Side-chain substitutions in a minibinder for type III pantothenate kinase

A surface rich in charged and polar groups is already well served by water, so a binder must repay the cost of displacing that water with close packing and well-placed polar partners. This site on type III pantothenate kinase from Campylobacterales poses that problem, mixing acidic and basic side chains with exposed backbone and some nonpolar surface. The binder is a 67-residue miniprotein that meets it with two helices. All structures and effects on binding described here are inferred by computation, not observed in experiments.

Target sequence: MGYLSYNSSMILCDIGNTSVDLFSEGKRSKCRVEDFDPATFVEDVYYVSVNLSMNERIHGLANWYDLRKLIDWDKYYPSMGVDRVMVCEAIEDGVVVDAGSAITVDVMRNGIYDGGFIALGLYSAHEAYGRLSSALSMSFNFEVDLAKMAKNTPDALTIGFLAPLIEKIERLGKPLYITGGDGQLLSRFFSEAIVDEDLIFTGMNKLIEKGSKC

Starting binder sequence: SRKMSKYTTEEDLKYISETEDDVAMFQESVKFLKGEGDKEMTEKTQWEVRRNKFRIKSYLLNMERAA

A model of the two together, with the target as the first chain:
């Protein structure tokens, strides 16, 4: 049994604009950004962040390690979001769907990044339809048969938004990994999917392991 | 299937509970940010409240329709 396999002194941290997700010893926790003080941690913290003001507060803290600096950018593309890179790092082969504020889809084949695409998230799409017309301000029907044509507005919105998206994803092949807050809802449309809410942290850990060997 | 929506599973309860916790957390953040006068972050955080309420409603409707 390897001493390092317990990671008891290490924290993984995903910093967003409104909340911070922490992962330590197999457990996830979340707090709001305004309660988060990076200076209070004595442990080594490995992090990714989209929060510029938090990045400034972290700058100079000796126990905080920016995982963006460990990314081999020749493997990906320069503007690619770090969240997408981290979930890609979690898998050797397959399709990764991150159903968050946006729905991102990325393909890894034998350790090589094979590209991806970005779609509106479920709530962003719902919100957008409502802005077009109050008649389109309706909830999706996640029990709809995406192969059928709709005869009511909730089904029509759902099929129109999701059918081409789900069909495109299915054509990309397997294995299929789904993560993100809306992942469980989306997984219902796939015959075969691995739902893993902790996938980003798996990717962070793998990137750390790769970097420590070098 | 339709029958699974009438018998709430442990996973269904966890999803709803965790999302309700997120709603409560972001509602507290909105109160704090309004007190600080931070209009931009207030709006962004109110968006998160609406998004998480949407997630709960969508999940519950899905369970009801699957019945």
């Amino acid at each position: 049994m390897g001493y390092l396999s317990y990671n008891s002194s290490m924290i993984l941290c995903d910093i967003g604009n409104t909340s911070v997700d922490l992962f330590s010893e197999g457990k996830r926790s979340k707090c709001r950004v305004e309660d988060f003080d990076p200076a209070t941690f004595v442990e080594d913290v490995y992090y990714v962040s989209v929060n510029l003001s938090m990045n400034e507060r972290i700058h100079g803290l000796a126990n905080w390690y920016d995982l963006r600096k460990l990314i081999d950018w020749d493997k990906y593309y320069p503007s690619m979001g770090v969240d997408r890179v981290m979930v890609c790092e979690a898998i050797e082969d397959g399709v990764v769907v991150d159903a968050g504020s946006a729905i991102t889809v990325d393909v890894m084949r034998n350790g090589i990044y094979d590209g991806g695409f970005i779609a509106l998230g479920l709530y962003s799409a719902h919100e957008a339809y409502g802005r077009l017309s109050s008649a389109l301000s309706m909830s999706f029907n996640f029990e709809v048969d995406l192969a059928k044509m709709a005869k009511n507005t909730p089904d029509a919105l759902t099929i129109g938004f999701l059918a081409p998206l789900i069909e495109k994803i299915e054509r990309l092949g397997k294995p299929l990994y789904i993560t993100g807050g809306d992942g469980q809802l989306l997984s219902r449309f796939f015959s075969e999917a691995i739902v893993d809410e902790d996938l980003i942290f798996t990717g962070m850990n793998k990137l750390i392991e790769k970097g420590s060997k070098c | 299937s339709r029958k699974m929506s009438k018998y709430t599973t442990e996973e269904d309860l966890k999803y709803i509970s965790e999302t309700e916790d997120d709603v409560a957390m972001f509602q507290e953040s909105v109160k704090f940010l309004k007190g600080e006068g931070d209009k931009e972050m207030t709006e962004k955080t109110q968006w998160e409240v609406r998004r998480n309420k949407f997630r709960i409603k969508s999940y519950l409707l899905n369970m009801e329709r699957a019945a």

Each design is made from and compared with the working design, the best variant so far, which at first is the starting binder.

1. F54L, in helix 2, is predicted to destabilize the complex greatly. The binder's F54 rests against target L122, Y123, H126 and F140, whereas the leucine variant has no reliable modelled pose. Leucine is also hydrophobic, so this largely aromatic pocket probably needs the size and flat face of a ring. F54 stays.

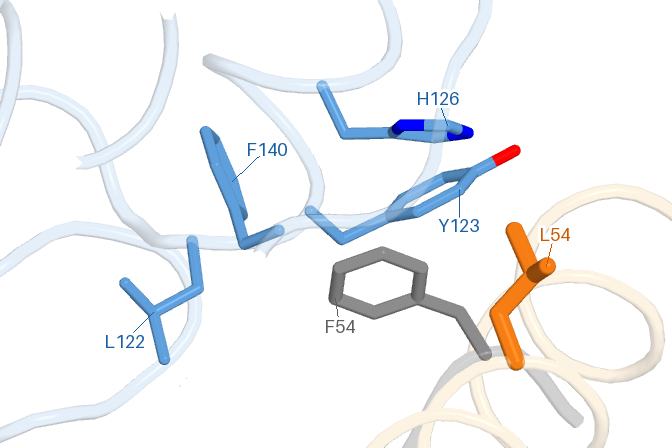
F54L is overlaid on the earlier pose, with the old side chain in gray, the new one in orange and target L122, Y123, H126 and F140 in blue. In every panel, a dashed line is a polar contact in that particular model; the text follows the consensus of the predictions, so the two can differ.

2. The helix 2 substitution M41R is predicted to destabilize the complex and is not kept. Methionine only grazes target N17 and T18. Arginine finds no lasting partner, and the binder sits differently on the target. Such light original contacts do not readily explain the loss.

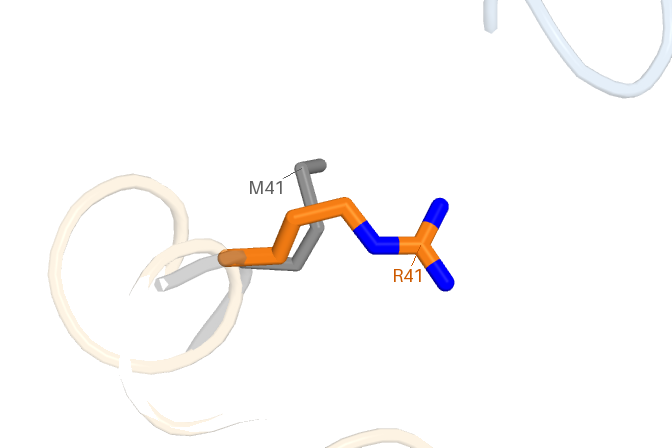
M41R is shown with the old binder overlaid on the new pose and no target residue near enough to draw.

3. R51H, also in helix 2, is predicted to stabilize the complex. Arginine lies against target Y123, forms a salt bridge with target D182 and hydrogen-bonds to the target backbone at G100. Histidine gives up the backbone bond but touches both side chains and hydrogen-bonds to D182, while binder W47 gains packing against target S101 and E127. The compact ring may let this stretch of helix settle more snugly. R51H enters the working design.

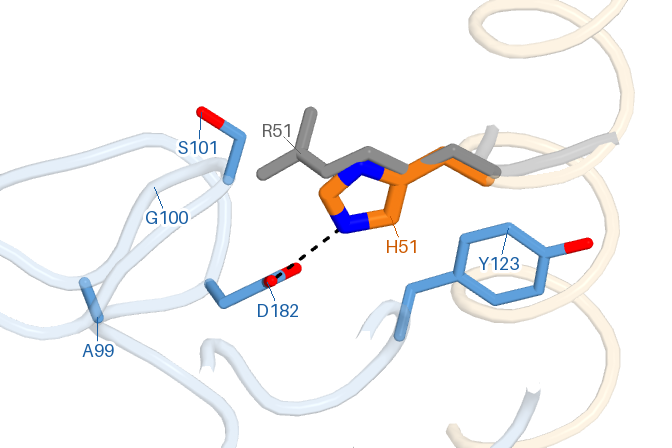
R51H is shown with target A99, G100, S101, Y123 and D182.

4. With R50K, the predicted stability is essentially unchanged. Lysine preserves this helix 2 position's packing against target Y123 but loses arginine's hydrogen bond to that residue and its salt bridge with target E127. Those polar links may be worth little more than the interactions with water that they replace. The working design retains R50.

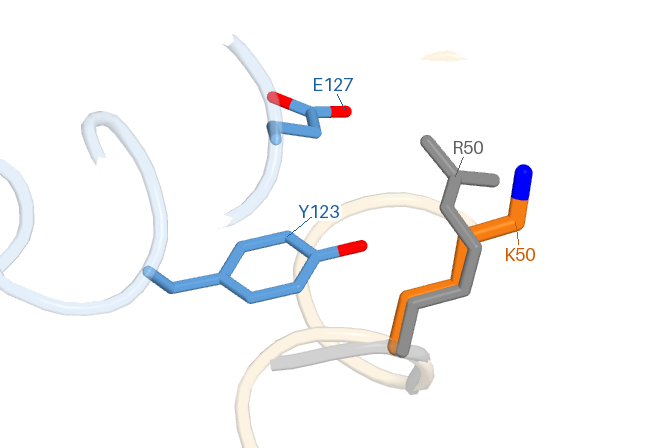
R50K is shown beside target Y123 and E127.

5. A large destabilization is predicted for K6L, in the binder's N-terminal loop. Lysine lies against target S191, and with leucine the binder cannot be placed reliably. The loop may need a charged or polar residue here, although that contact alone hardly accounts for so large an effect. K6 stays.

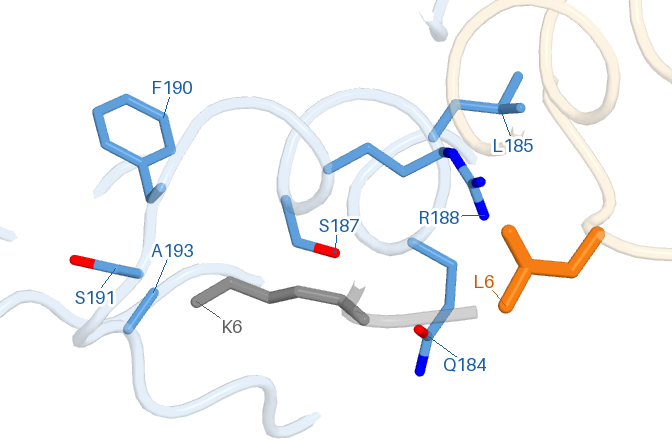
K6L is overlaid on the earlier pose near target S187, R188, F190 and S191.

6. M25R/F26M changes adjacent residues of helix 1 and is predicted to destabilize the complex severely. Binder M25 lies across target K30, C31 and R32, and binder F26 covers target T18 and S19. Neither replacement holds a contact, the binder shifts, and hydrogen bonds from binder E28 to the target R32 backbone and from binder R50 to target Y123 disappear. Repulsion between arginine and the basic target strand is plausible, as is the loss of aromatic packing, but the two cannot be separated here. The pair is set aside.

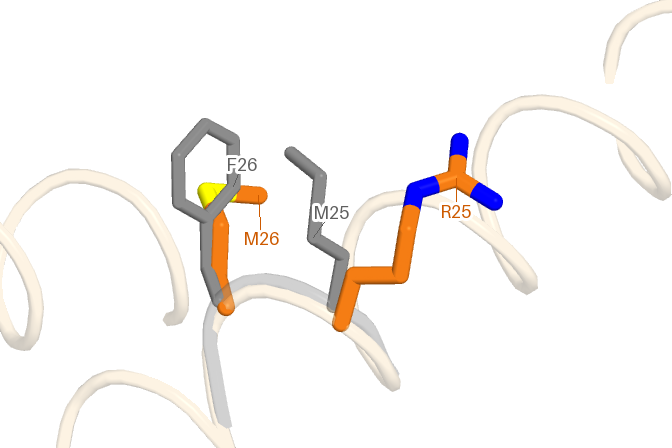
M25R/F26M is shown with the old binder overlaid on the new pose and no target residue within drawing range.

7. F26V alone is predicted to be strongly destabilizing, so F26 remains. Once the ring that covers target T18 and S19 is gone, no dependable pose emerges. Valine probably lacks the reach of phenylalanine, and its β-branched shape is also less suited to a helix.

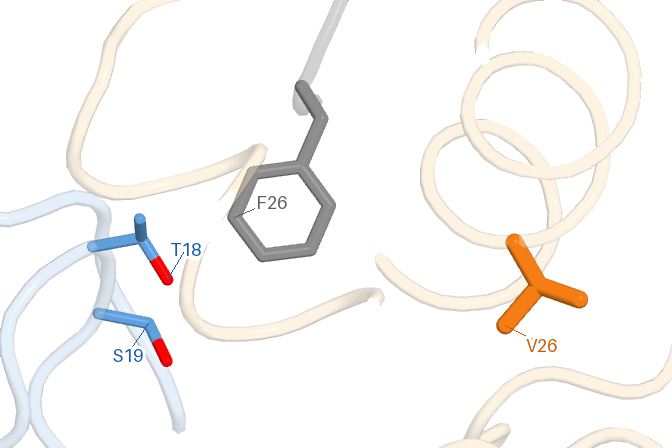
F26V is overlaid on the earlier pose beside target T18 and S19.

8. R55V, in helix 2, makes little difference to predicted stability. Arginine hydrogen-bonds to the backbone of target G181 and pairs with target D182, while valine merely brushes D182. As at binder position 50, a salt bridge appears to bring little net benefit. The working design keeps R55.

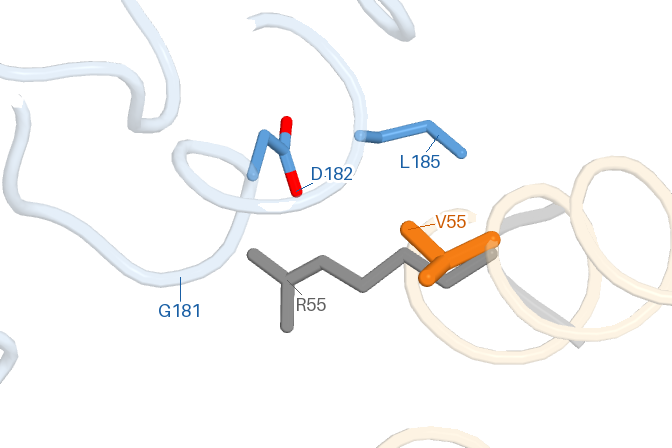
R55V is shown with target G181, D182 and L185.

9. Together, S5E/M25I are predicted to destabilize the complex greatly. In the working design, loop residue S5 only skims target R188, and M25 spans target K30 to R32; the variant has no trustworthy pose. Branched isoleucine may fit the strand less well than flexible methionine, but the new negative charge in the loop could also be responsible. Neither is kept.

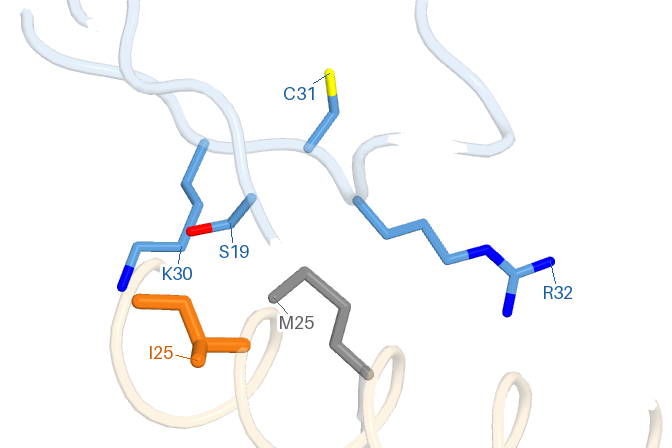
M25I is overlaid on the earlier pose with target S19, K30, C31 and R32.

10. N62Y, near the end of helix 2, leaves predicted stability about where it was. Asparagine touches target R188, and tyrosine extends this contact to target F142 and E143. Hydrogen bonds also appear from binder Y15 to the target G181 backbone and from binder Y59 to target Q184 and R188. The added contacts bring no evident advantage, and the substitution is not adopted.

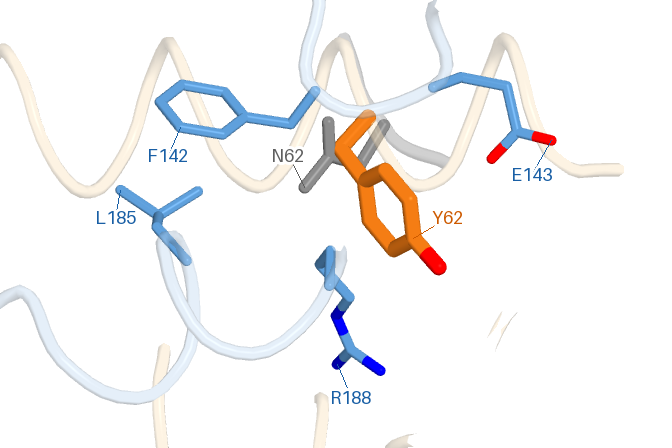
N62Y is shown with target F142, E143, L185 and R188.

11. For W47T/F54T, the prediction is a severe destabilization. Binder W47 lies against target S101, Y123 and E127 and hydrogen-bonds to E127, while binder F54 occupies the neighboring pocket. Two small threonines leave no reliable pose, probably because helix 2 loses so much packing surface. Since changing F54 alone is already very costly, the share due to W47T is unknown. Both aromatic residues stay.

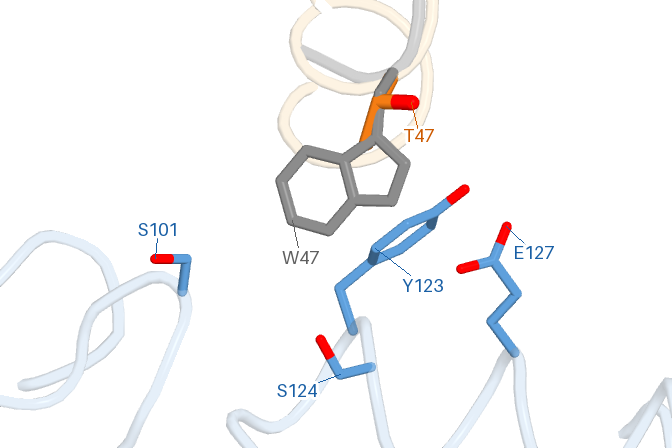
W47T is shown with target S101, Y123, S124 and E127.

12. K6I/F54T is predicted to destabilize the complex greatly and is discarded. It removes both the lysine next to target S191 and the ring among target L122, Y123, H126 and F140, and the binder's placement becomes uncertain. This agrees with designs 1 and 5, though it isolates neither substitution.

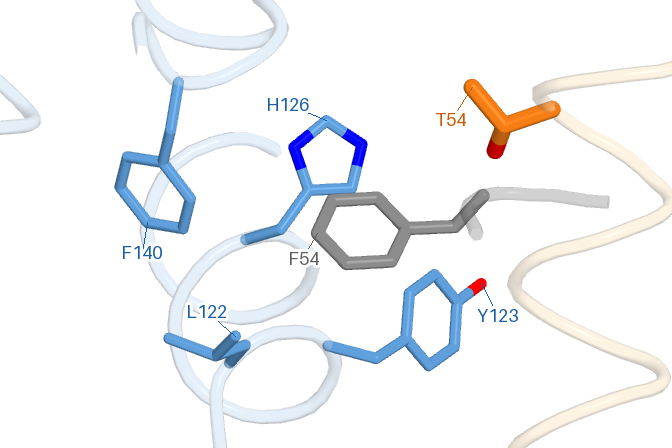
F54T is overlaid on the earlier pose among target L122, Y123, H126 and F140.

13. N62A is predicted to stabilize the complex. Alanine touches target R188 as asparagine does, binder A66 gains contact with target E143, and binder Y15 hydrogen-bonds to the target G181 backbone. That bond also appears with the neutral N62Y, so it is unlikely to be the whole explanation. Alanine may help by favoring the helix and allowing a close approach without burying a polar group. N62A joins R51H in the working design.

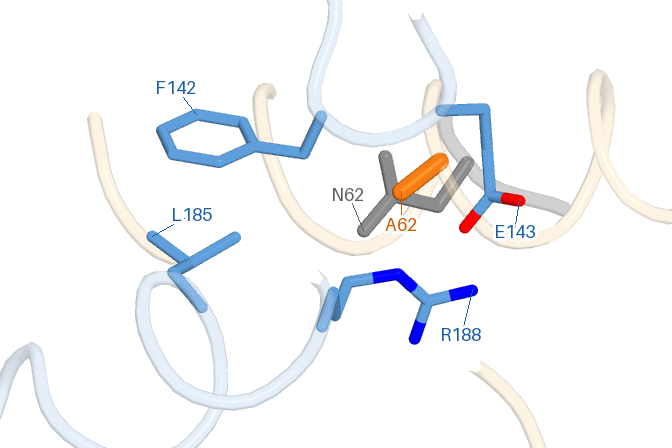
N62A is shown with target F142, E143, L185 and R188.

14. The helix 2 pair E48K/R50K has no appreciable effect on predicted stability. Binder E48 rests on target T18, whereas K48 only grazes T18 and nearby S101. Binder K50 again keeps contact with target Y123 while losing arginine's polar links. Even a charge reversal thus seems tolerable at position 48, but the working design is unchanged.

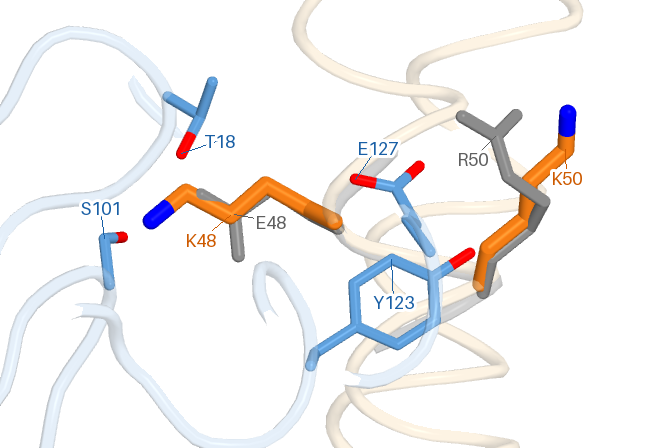
E48K/R50K is shown with target T18, S101, Y123 and E127.

15. K57T, in helix 2, is predicted to destabilize the complex sharply. Lysine has only a glancing contact with target S139, yet the threonine variant cannot be positioned with confidence. The contacts do not explain this, although threonine's low helix propensity might contribute. K57 is retained.

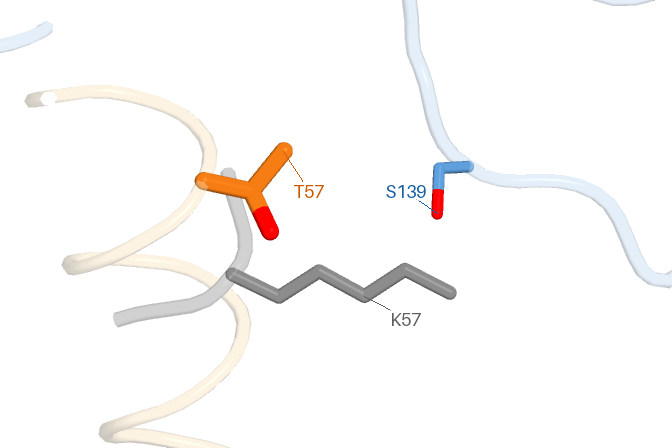
K57T is overlaid on the earlier pose near target S139.

16. S5R/L33W, which alters the N-terminal loop and helix 1, is predicted to stabilize the complex. Serine has no lasting contact in the working design, whereas arginine lies along target S187 and R188, forms a backbone-to-backbone hydrogen bond with R188 and bonds to the backbone of target A193. Leucine scarcely reaches target E34, but tryptophan rests against it and donates a hydrogen bond. Binder M4 also gains contact with target E143 and F189, and binder M41 with target T18, while binder M25 loses target C31 and binder E28 loses its backbone hydrogen bond with target R32. Either substitution or both may supply the benefit, and both are carried forward.

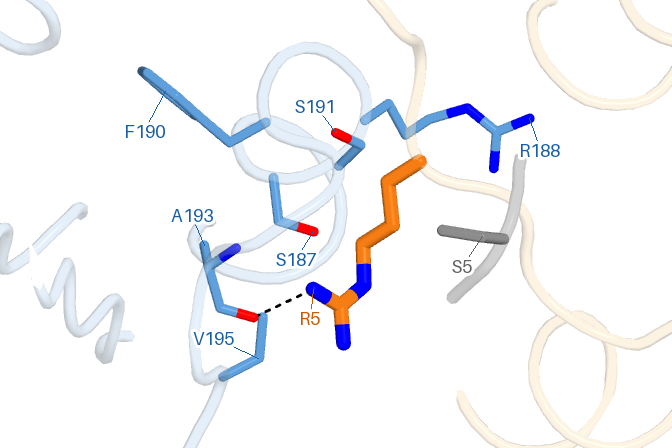
S5R is shown with the old binder overlaid on the new pose, near target S187, R188, S191 and A193.

17. Predicted stability is about the same after Y59T, in helix 2. Tyrosine lies against target Q184 and L185 and hydrogen-bonds to target Q184 and R188; threonine only brushes L185 and R188. Binder R55 also loses its packing against target D182, but binder Y7 gains contact with target R188, which may partly compensate. Y59 stays in the working design.

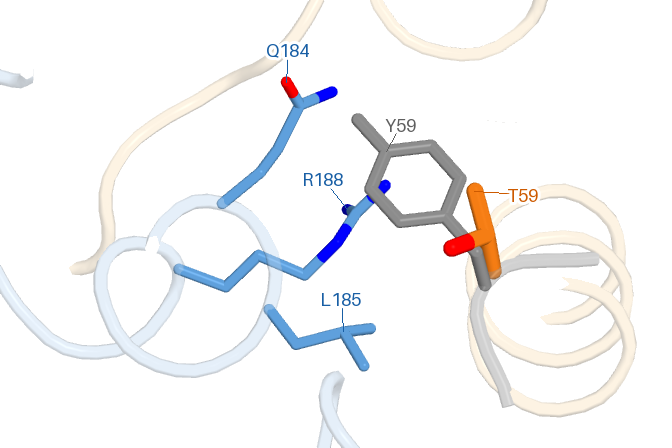
Y59T is shown with target Q184, L185 and R188.

18. R65F, at the end of helix 2, is predicted to destabilize the complex and is not kept. Phenylalanine preserves the packing against target N141 and E143 but cannot reproduce arginine's hydrogen bond to the target F140 backbone. Binder R5 also loses its packing against target S187 and R188 and its bond to target A193. The cost may therefore be both local and indirect.

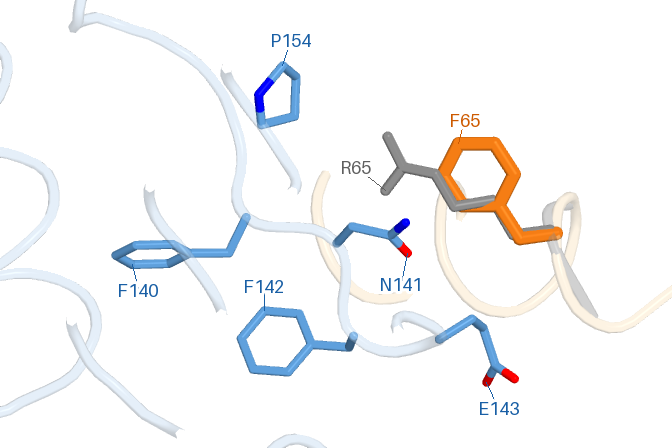
R65F is shown with target F140, N141, F142, E143 and P154.

The best design overall is design 16, which carries S5R/L33W/R51H/N62A and is predicted to form a far more stable complex than the starting binder, with a confidently modelled interface.

Final binder sequence: SRKMRKYTTEEDLKYISETEDDVAMFQESVKFWKGEGDKEMTEKTQWEVRHNKFRIKSYLLAMERAA

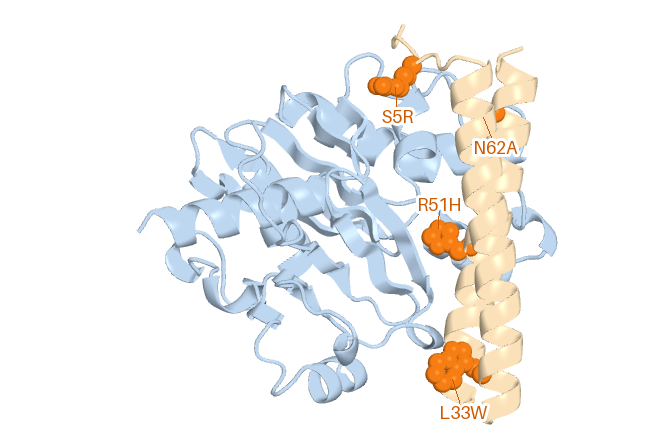
The whole final complex is shown with the target in pale blue, the binder in pale orange and the side chains of S5R/L33W/R51H/N62A as orange spheres.

For this target, the predictions favor aromatic packing from both binder helices: F54 in the pocket formed by target L122, Y123, H126 and F140, and F26 over target T18 and S19. Binder M25 and W47 also look worth preserving, although each is changed only alongside another residue. Around these, the favored binder residues are a compact hydrogen-bonding histidine at 51 facing target D182, a small alanine at 62, and an arginine at 65 that can bond to the target backbone. Arginine at 5 and tryptophan at 33 are favored as a pair.

Binder positions 48, 50, 55 and 59 tolerate the replacements tried, even where salt bridges or hydrogen bonds are lost. The predictions argue against smaller aliphatic residues at binder positions 26 and 54, arginine at 41 and phenylalanine at 65. They also favor keeping the binder's lysines at 6 and 57, where sparse contact with the target does not mean that a residue is free to change.